Client: The target is a DUF1573 domain-containing protein from Parabacteroides johnsonii, possibly just one domain of it, and the binder is an 82-residue minibinder.

Target: MDKIEYDLGTVKEGNTKKQIITVRNTGISVFKLKGFTTSCDCTEATCDWKELQPGESGTVTVSYEAEQPGDFYRTVEIYGNIPNNSLMMSFIGTVE

Starting binder: MSREEALESIIKRIEEAYEENKDAAAAAKAAGDDDADVRIGIIVFVDEEEMNLLTPEDDEEIDEVARKLSEKGLSVFIAVIN

Backbone model:
């Protein structure tokens, strides 16, 4: 339930891989986004919304820039009205 | 709301989220380059108060639904808001 892991597969060195994540608020509380923390500058998380009302969905785009060959592990934390303040997403794959 | 009603409602919302987004996921994969086999996930938020009505066995059932849907090519995860 609480582990979110995305396998990006193989990414060519020098390329950027995008992961598109839909966040859907199916509850009765408003989800209030406080921001993102990434594990490195090679990883960027963006979105164009700050809140999701009940029933709303929004998109988070995560971009990973492949800099060095080999296996990678990167994280994005989403901060908001979430138990323990944040939700961690892991992104794994291999640069070639 | 009873425990059983909460469980049934959460499962339905997860299944509806999958159904509403599976075509967009397929379209994004078709439009991507040869690296496009990993692309789209859904995070379904559920209120902490509603989740607190459930048993550990109910939590396992919810996880199994999400896991089986994820095997169909669109990763579905559940997270809690408060």
């Amino acid at each position: 339930m609480d582990k979110i892991e995305y396998d990006l597969g193989t990414v060519k060195e020098g390329n950027t891989k995008k992961q598109i994540i839909t966040v859907r608020n199916t509850g009765i509380s408003v989800f209030k986004l406080k921001g993102f923390t990434t594990s490195c500058d090679c990883t960027e998380a963006t979105c164009d919304w700050k809140e999701l009302q009940p029933g709303e969905s929004g998109t988070v785009t995560v971009s990973y820039e492949a800099e060095q060959p080999g296996d990678f592990y990167r994280t994005v934390e989403i901060y908001g009205n979430i138990p323990n303040n944040s939700l961690m997403m892991s992104f794994i794959g291999t640069v070639e | 709301m009873s425990r059983e009603e909460a469980l049934e409602s959460i499962i339905k919302r997860i299944e509806e989220a999958y159904e509403e987004n599976k075509d967009a996921a397929a379209a994004a994969k078709a439009a991507g380059d040869d690296d496009a086999d990993v692309r789209i996930g859904i995070i379904v938020f559920v209120d902490e108060e509603e989740m607190n009505l459930l048993t550990p066995e109910d939590d396992e059932e919810i996880d199994e639904v999400a896991r089986k849907l994820s095997e169909k090519g669109l990763s579905v995860f559940i997270a809690v808001i408060n």

How does it sit?

Consultant: All structures and binding outcomes here are computed, not measured. The binder's first strand pairs backbone to backbone with the target's strand from Ile20 to Arg24. Its second strand lies against target Ile4, Tyr6, Phe31 and Leu87, while its first helix reaches Arg24 and Thr26. We compare each variant with the template, the best design so far.

Client: Does the binder's Phe45Leu variant bind more tightly than the template?

Consultant: Yes, it is predicted to bind much more tightly, and becomes the template. On the first strand, leucine keeps phenylalanine's backbone hydrogen bonds and its packing on target Val23 and Phe31, while trading Leu87 for Arg24 and Asn25. A smaller, more flexible hydrophobic group probably fits better beside the paired strands.

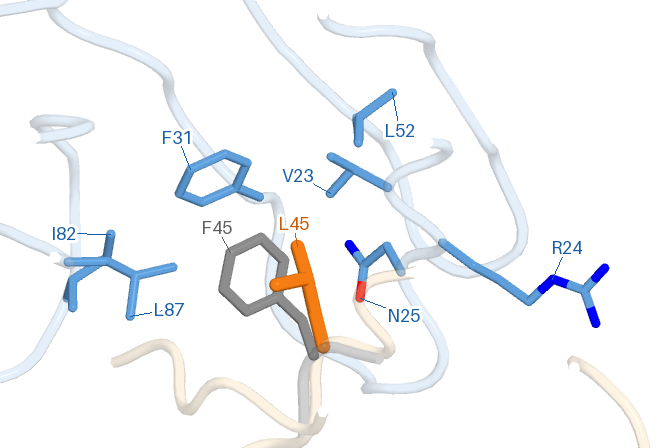
Phe45Leu near target Val23, Asn25 and Phe31, with the old side chain gray, the new one orange and target residues blue. Here and below, any dashes link polar atoms that lie close in one sampled model; the text goes by what most predictions agree on, which may be fewer bonds.

Client: Do Ala36Gly, Glu48Tyr, Ile81Glu and Asn82Asp together improve binding?

Consultant: No, predicted binding declines sharply. Binder Ile81, on the second strand, packs against target Ser29 and Phe31, which glutamate only grazes. Binder Asp47 also loses its hydrogen bonds to Ser29. Charge beside an aromatic ring may be costly, but no mutation is isolated.

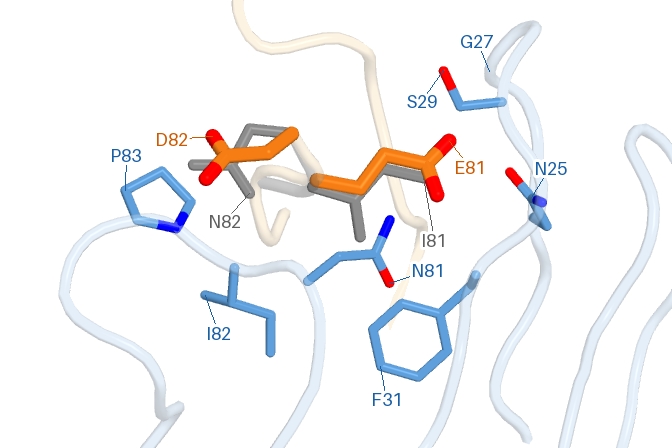
Ile81Glu and Asn82Asp near target Ser29, Phe31 and Pro83.

Client: True or false: Gly41Ser binds less tightly than the template.

Consultant: False; predicted binding is roughly equal, so the template stays. Serine preserves the strand pairing with target Ile20 and Thr22 and adds hydrogen bonds to Tyr6 and Gln19. These may merely replace bonds to water.

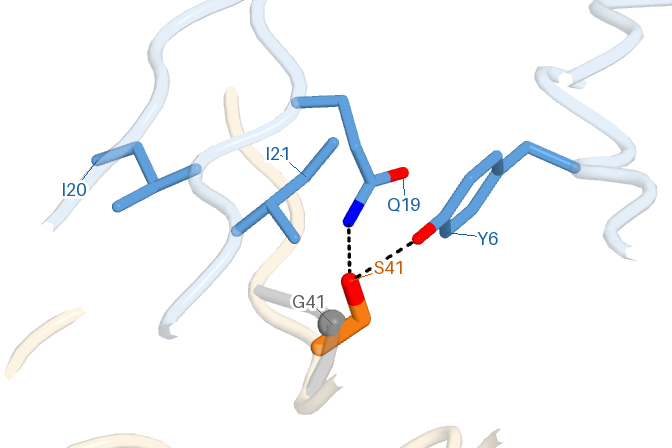
Gly41Ser near target Tyr6 and Gln19.

Client: Would Ala36Asp, Arg39Val, Ala79Leu and Ile81Leu make a stronger or weaker binder?

Consultant: Far weaker, by prediction, with no reliable bound arrangement. In the template, Arg39 pairs with the target's backbone, Ala79 touches target Leu87, and Ile81 meets Phe31. Reshaping these snug contacts could be disruptive, but the cause is unresolved.

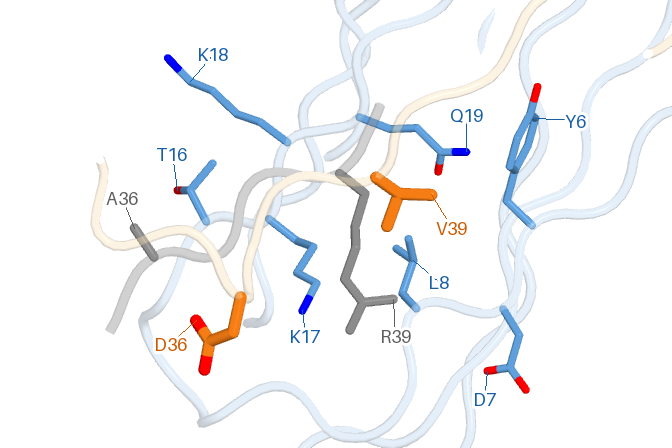
Arg39Val and Ala36Asp near target Thr16, Lys17 and Gln19.

Client: Does Leu45Met lose affinity?

Consultant: No, predicted affinity is preserved, though leucine stays. Methionine gives up target Asn25 but retains Val23, Arg24 and Phe31, consistent with this site suiting a flexible, medium-sized hydrophobic group.

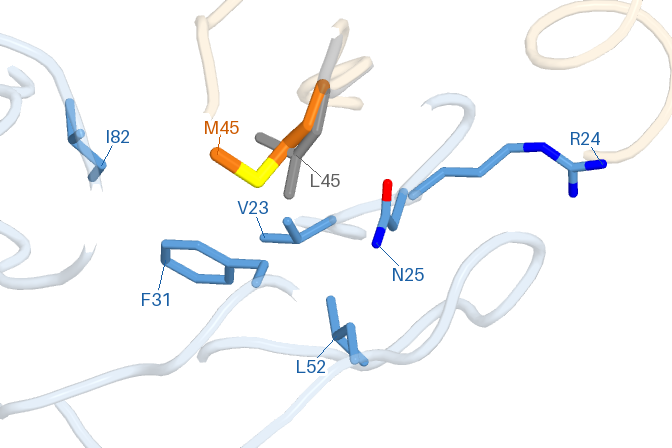
Leu45Met near target Val23, Arg24 and Phe31.

Client: Does Ile81Trp bind more tightly than the template?

Consultant: No; modelled binding is much weaker. Tryptophan keeps target Phe31 and reaches Gly80 and Ile82, but leaves Ser29. Binder Asp47 loses its packing on target Ile28 too, suggesting that the large ring disturbs the fit against this loop.

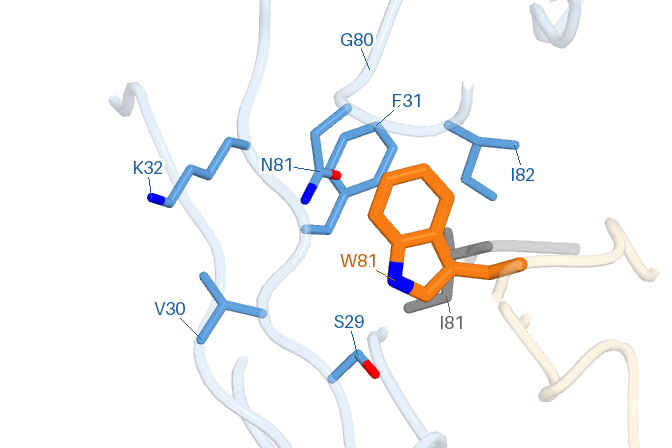
Ile81Trp near target Phe31, Gly80 and Ile82.

Client: Does Asp47Thr improve on the template's binding?

Consultant: No, computed binding falls steeply. Late in the first strand, aspartate accepts hydrogen bonds from the backbone of target Ile28 and Ser29 and from the Ser29 side chain. Threonine makes none of these, so the carboxylate appears to anchor the loop.

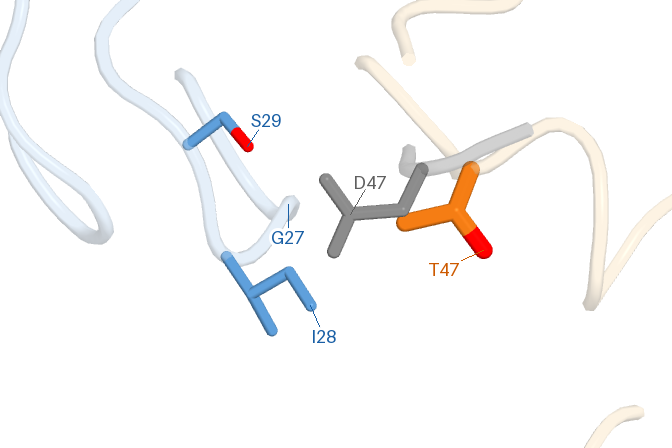
Asp47Thr near target Gly27, Ile28 and Ser29.

Client: True or false: combining Gly41Ala, Glu48Lys, Asp63Asn and Phe77His binds less tightly.

Consultant: True, it is predicted to bind less tightly. Alanine keeps the strand pairing, but Asn63, in the third helix, loses aspartate's hold on target Met1. His77 still touches target Ile4 and Tyr6, though its polar ring may suit them less well. Either change could contribute.

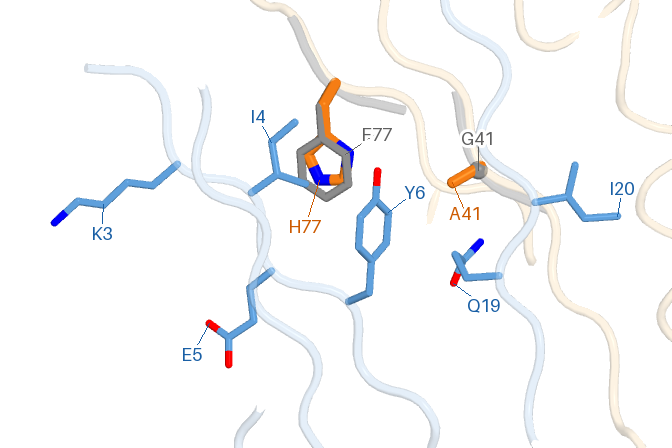
Gly41Ala and Phe77His near target Ile4 and Tyr6.

Client: With Arg13His, Ile42Trp, Asp47Lys and Val80Ile, is the binder stronger or weaker?

Consultant: Much weaker in the prediction, which finds no dependable placement. The mutations remove the arginine that bonds to target Thr26 and reverse the charge facing Ile28 and Ser29. Lysine cannot accept aspartate's hydrogen bonds, which fits the threonine result without establishing the cause.

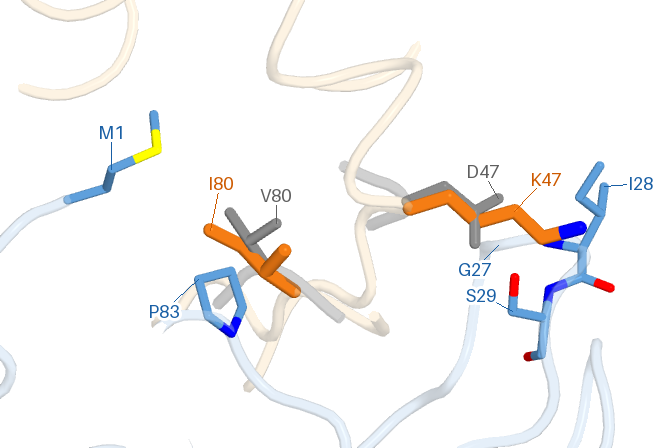
Asp47Lys and Val80Ile laid onto the earlier design's pose, near target Ile28, Ser29 and Pro83.

Client: Does Ile81Ala lose affinity?

Consultant: Yes, much of the predicted affinity is lost. Alanine touches target Phe31 but no longer Ser29, and binder Asp47 again slips off Ile28. Since tryptophan also fares badly, this site seems to need isoleucine's size and shape.

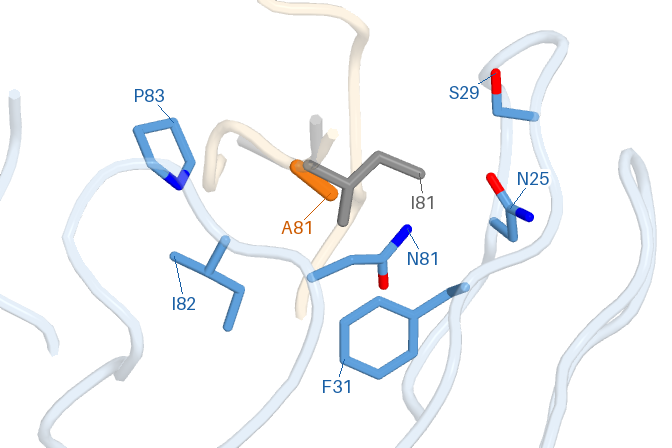
Ile81Ala near target Ser29 and Phe31.

Client: Do Asn21Trp, Ser75Phe, Phe77Thr and Asn82Ser give tighter binding?

Consultant: No; binding is expected to be weaker. Thr77 loses target Tyr6, although Phe75 touches it, and the binder's terminal Ser82 stops packing on target Ile82 and Pro83. Trp21 only brushes Thr22. Thinner packing is a plausible shared explanation.

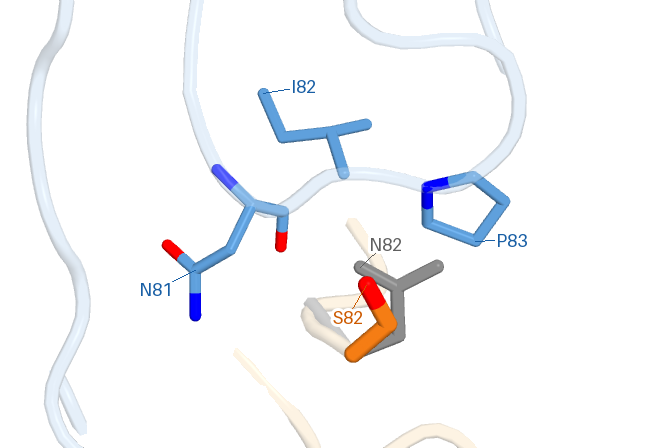
Asn82Ser near target Asn81, Ile82 and Pro83.

Client: Compared with the template, does Asn21Glu improve binding?

Consultant: Yes, predicted binding improves, and this becomes the template. In the first helix, asparagine only skims target Arg24, whereas the longer glutamate hydrogen-bonds to Thr22. That reach probably helps, although contacts at binder positions 37 and 38 also rearrange.

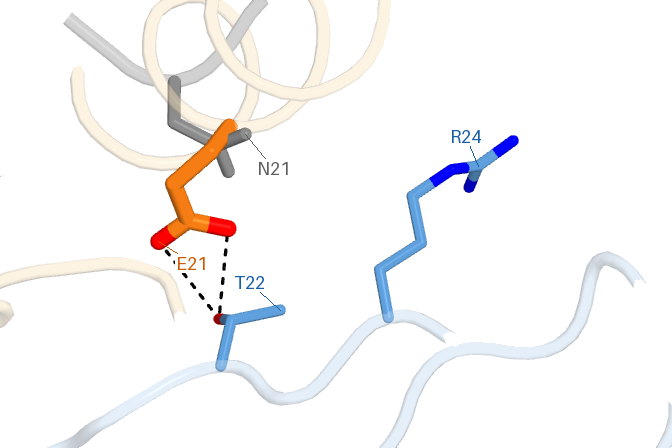
Asn21Glu near target Thr22 and Arg24.

Client: True or false: Arg13Thr, Glu48Arg, Ile62Leu and Ile78Val together bind less tightly.

Consultant: True, far less tightly in the model. Thr13 still touches target Thr26 but lacks arginine's hydrogen bonds to it, while Leu62 and Val78 both keep target Met1. That makes Arg13 the leading suspect, though it is never changed alone.

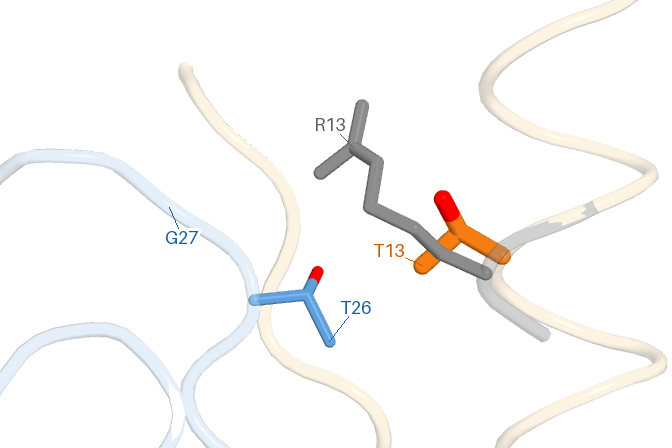
Arg13Thr near target Thr26 and Gly27.

Client: Would Asp37Glu, Arg39Lys, Ile40Met and Leu45Val leave it stronger or weaker?

Consultant: Predicted to be far weaker, and the binder shifts position. Met40 loses isoleucine's contacts, and Val45 ends up at target Asp2, away from Val23 and Phe31. These mutations lie along the pairing strand or just before it, so together they may unseat it.

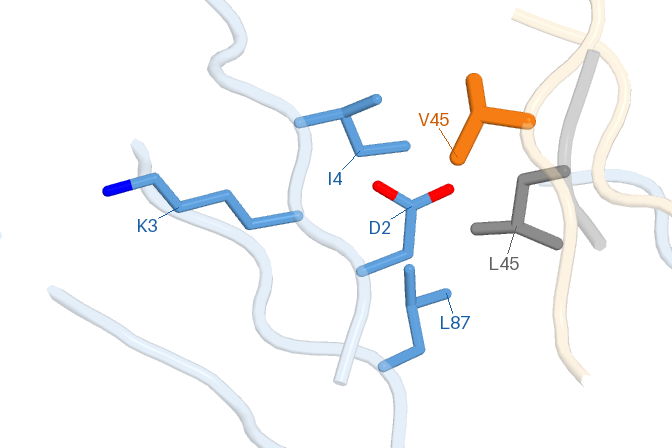
Leu45Val with the old binder laid onto the new pose, near target Asp2, Lys3 and Ile4.

Client: Does the variant with Glu20Met, Glu48Arg, Met51Tyr and Arg67His lose affinity?

Consultant: Yes, computed affinity drops. Methionine packs on target Arg24 but cannot replace glutamate's salt bridge from the first helix. Tyr51 keeps target Met1, and positions 48 and 67 make no lasting contact. The missing charge pair is a likely contributor.

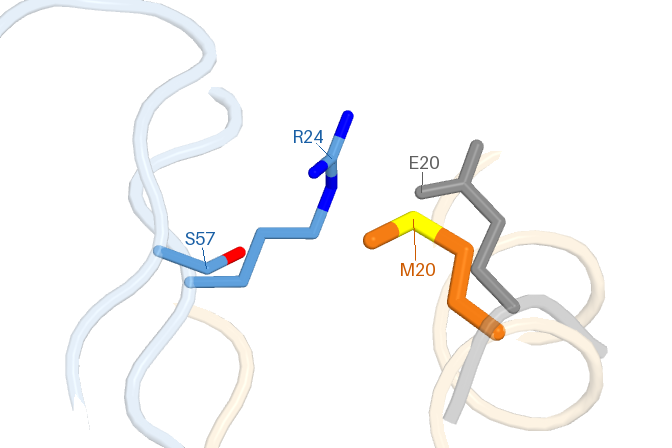
Glu20Met near target Arg24 and Ser57.

Client: Does Ile40Arg bind more tightly than the template?

Consultant: No, predicted binding is essentially unchanged, and the template stays. Arginine rests on target Ile20, giving up isoleucine's packing on Tyr6, Gln19, Ile21 and Phe91. New backbone bonds from binder positions 36 and 37 to target Lys17 and Lys18 may compensate.

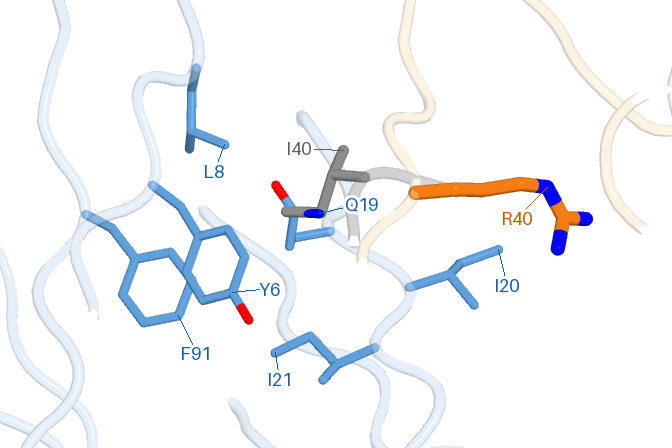
Ile40Arg near target Tyr6, Ile20 and Phe91.

Client: Do Asp33Glu, Ile40Arg, Asp59Arg and Asp63Glu together improve binding?

Consultant: Yes, predicted binding improves, and all four are kept. Glu63 retains target Met1 and reaches the backbone of Asp2, despite their like charges. Arg59 leaves Met1, Glu33 grazes target Ile20, and binder Arg39 gains a bond to target Asp7's backbone. Ile40Arg alone is neutral, so the gain presumably needs at least one of the others.

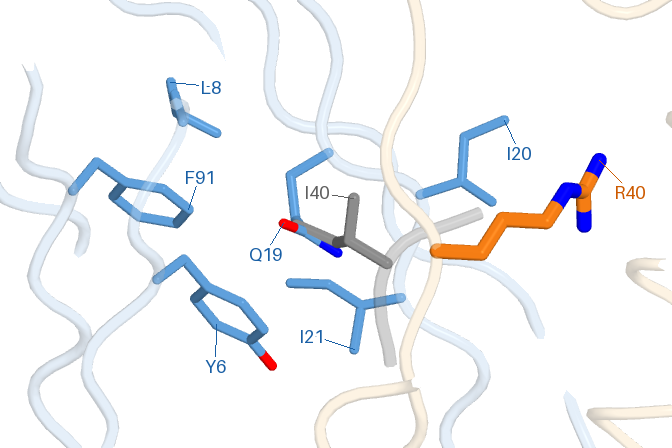
Ile40Arg in the combined variant, near target Tyr6, Leu8 and Ile20.

Client: Which design is best overall?

Consultant: This last one, predicted to bind far better than the start, with a confidently modelled interface. It carries Asn21Glu, Asp33Glu, Ile40Arg, Phe45Leu, Asp59Arg and Asp63Glu.

Final binder: MSREEALESIIKRIEEAYEEEKDAAAAAKAAGEDDADVRRGIIVLVDEEEMNLLTPEDREEIEEVARKLSEKGLSVFIAVIN

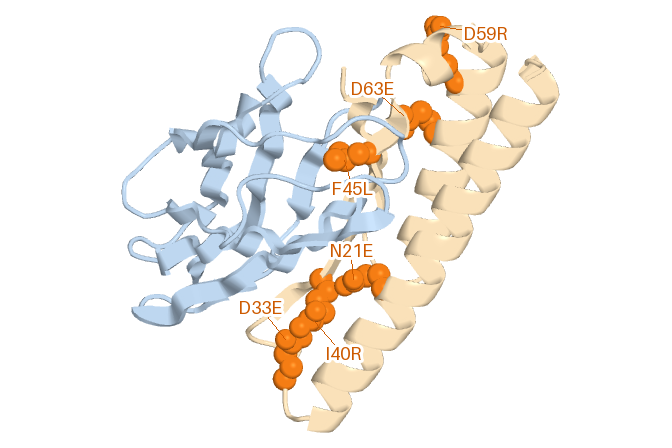
The final complex, with the target pale blue, the binder pale orange and side chains that differ from the start as orange spheres.

Client: What does this target want from a binder?

Consultant: The predictions favor a strand paired along target Lys18 to Thr26. On the binder, single mutations support leucine or methionine at 45 against target Val23 and Phe31, isoleucine at 81 against Ser29 and Phe31, aspartate at 47 bonding to the Ile28–Ser29 loop, and glutamate at 21 reaching Thr22. Position 41 tolerates serine, and 40 arginine.

Combined mutations suggest, less firmly, keeping binder Arg13 for target Thr26, Glu20 for Arg24, and Phe77 for Ile4 and Tyr6. The predictions disfavor phenylalanine at 45, a much larger or smaller side chain at 81, and losing the carboxylate at 47.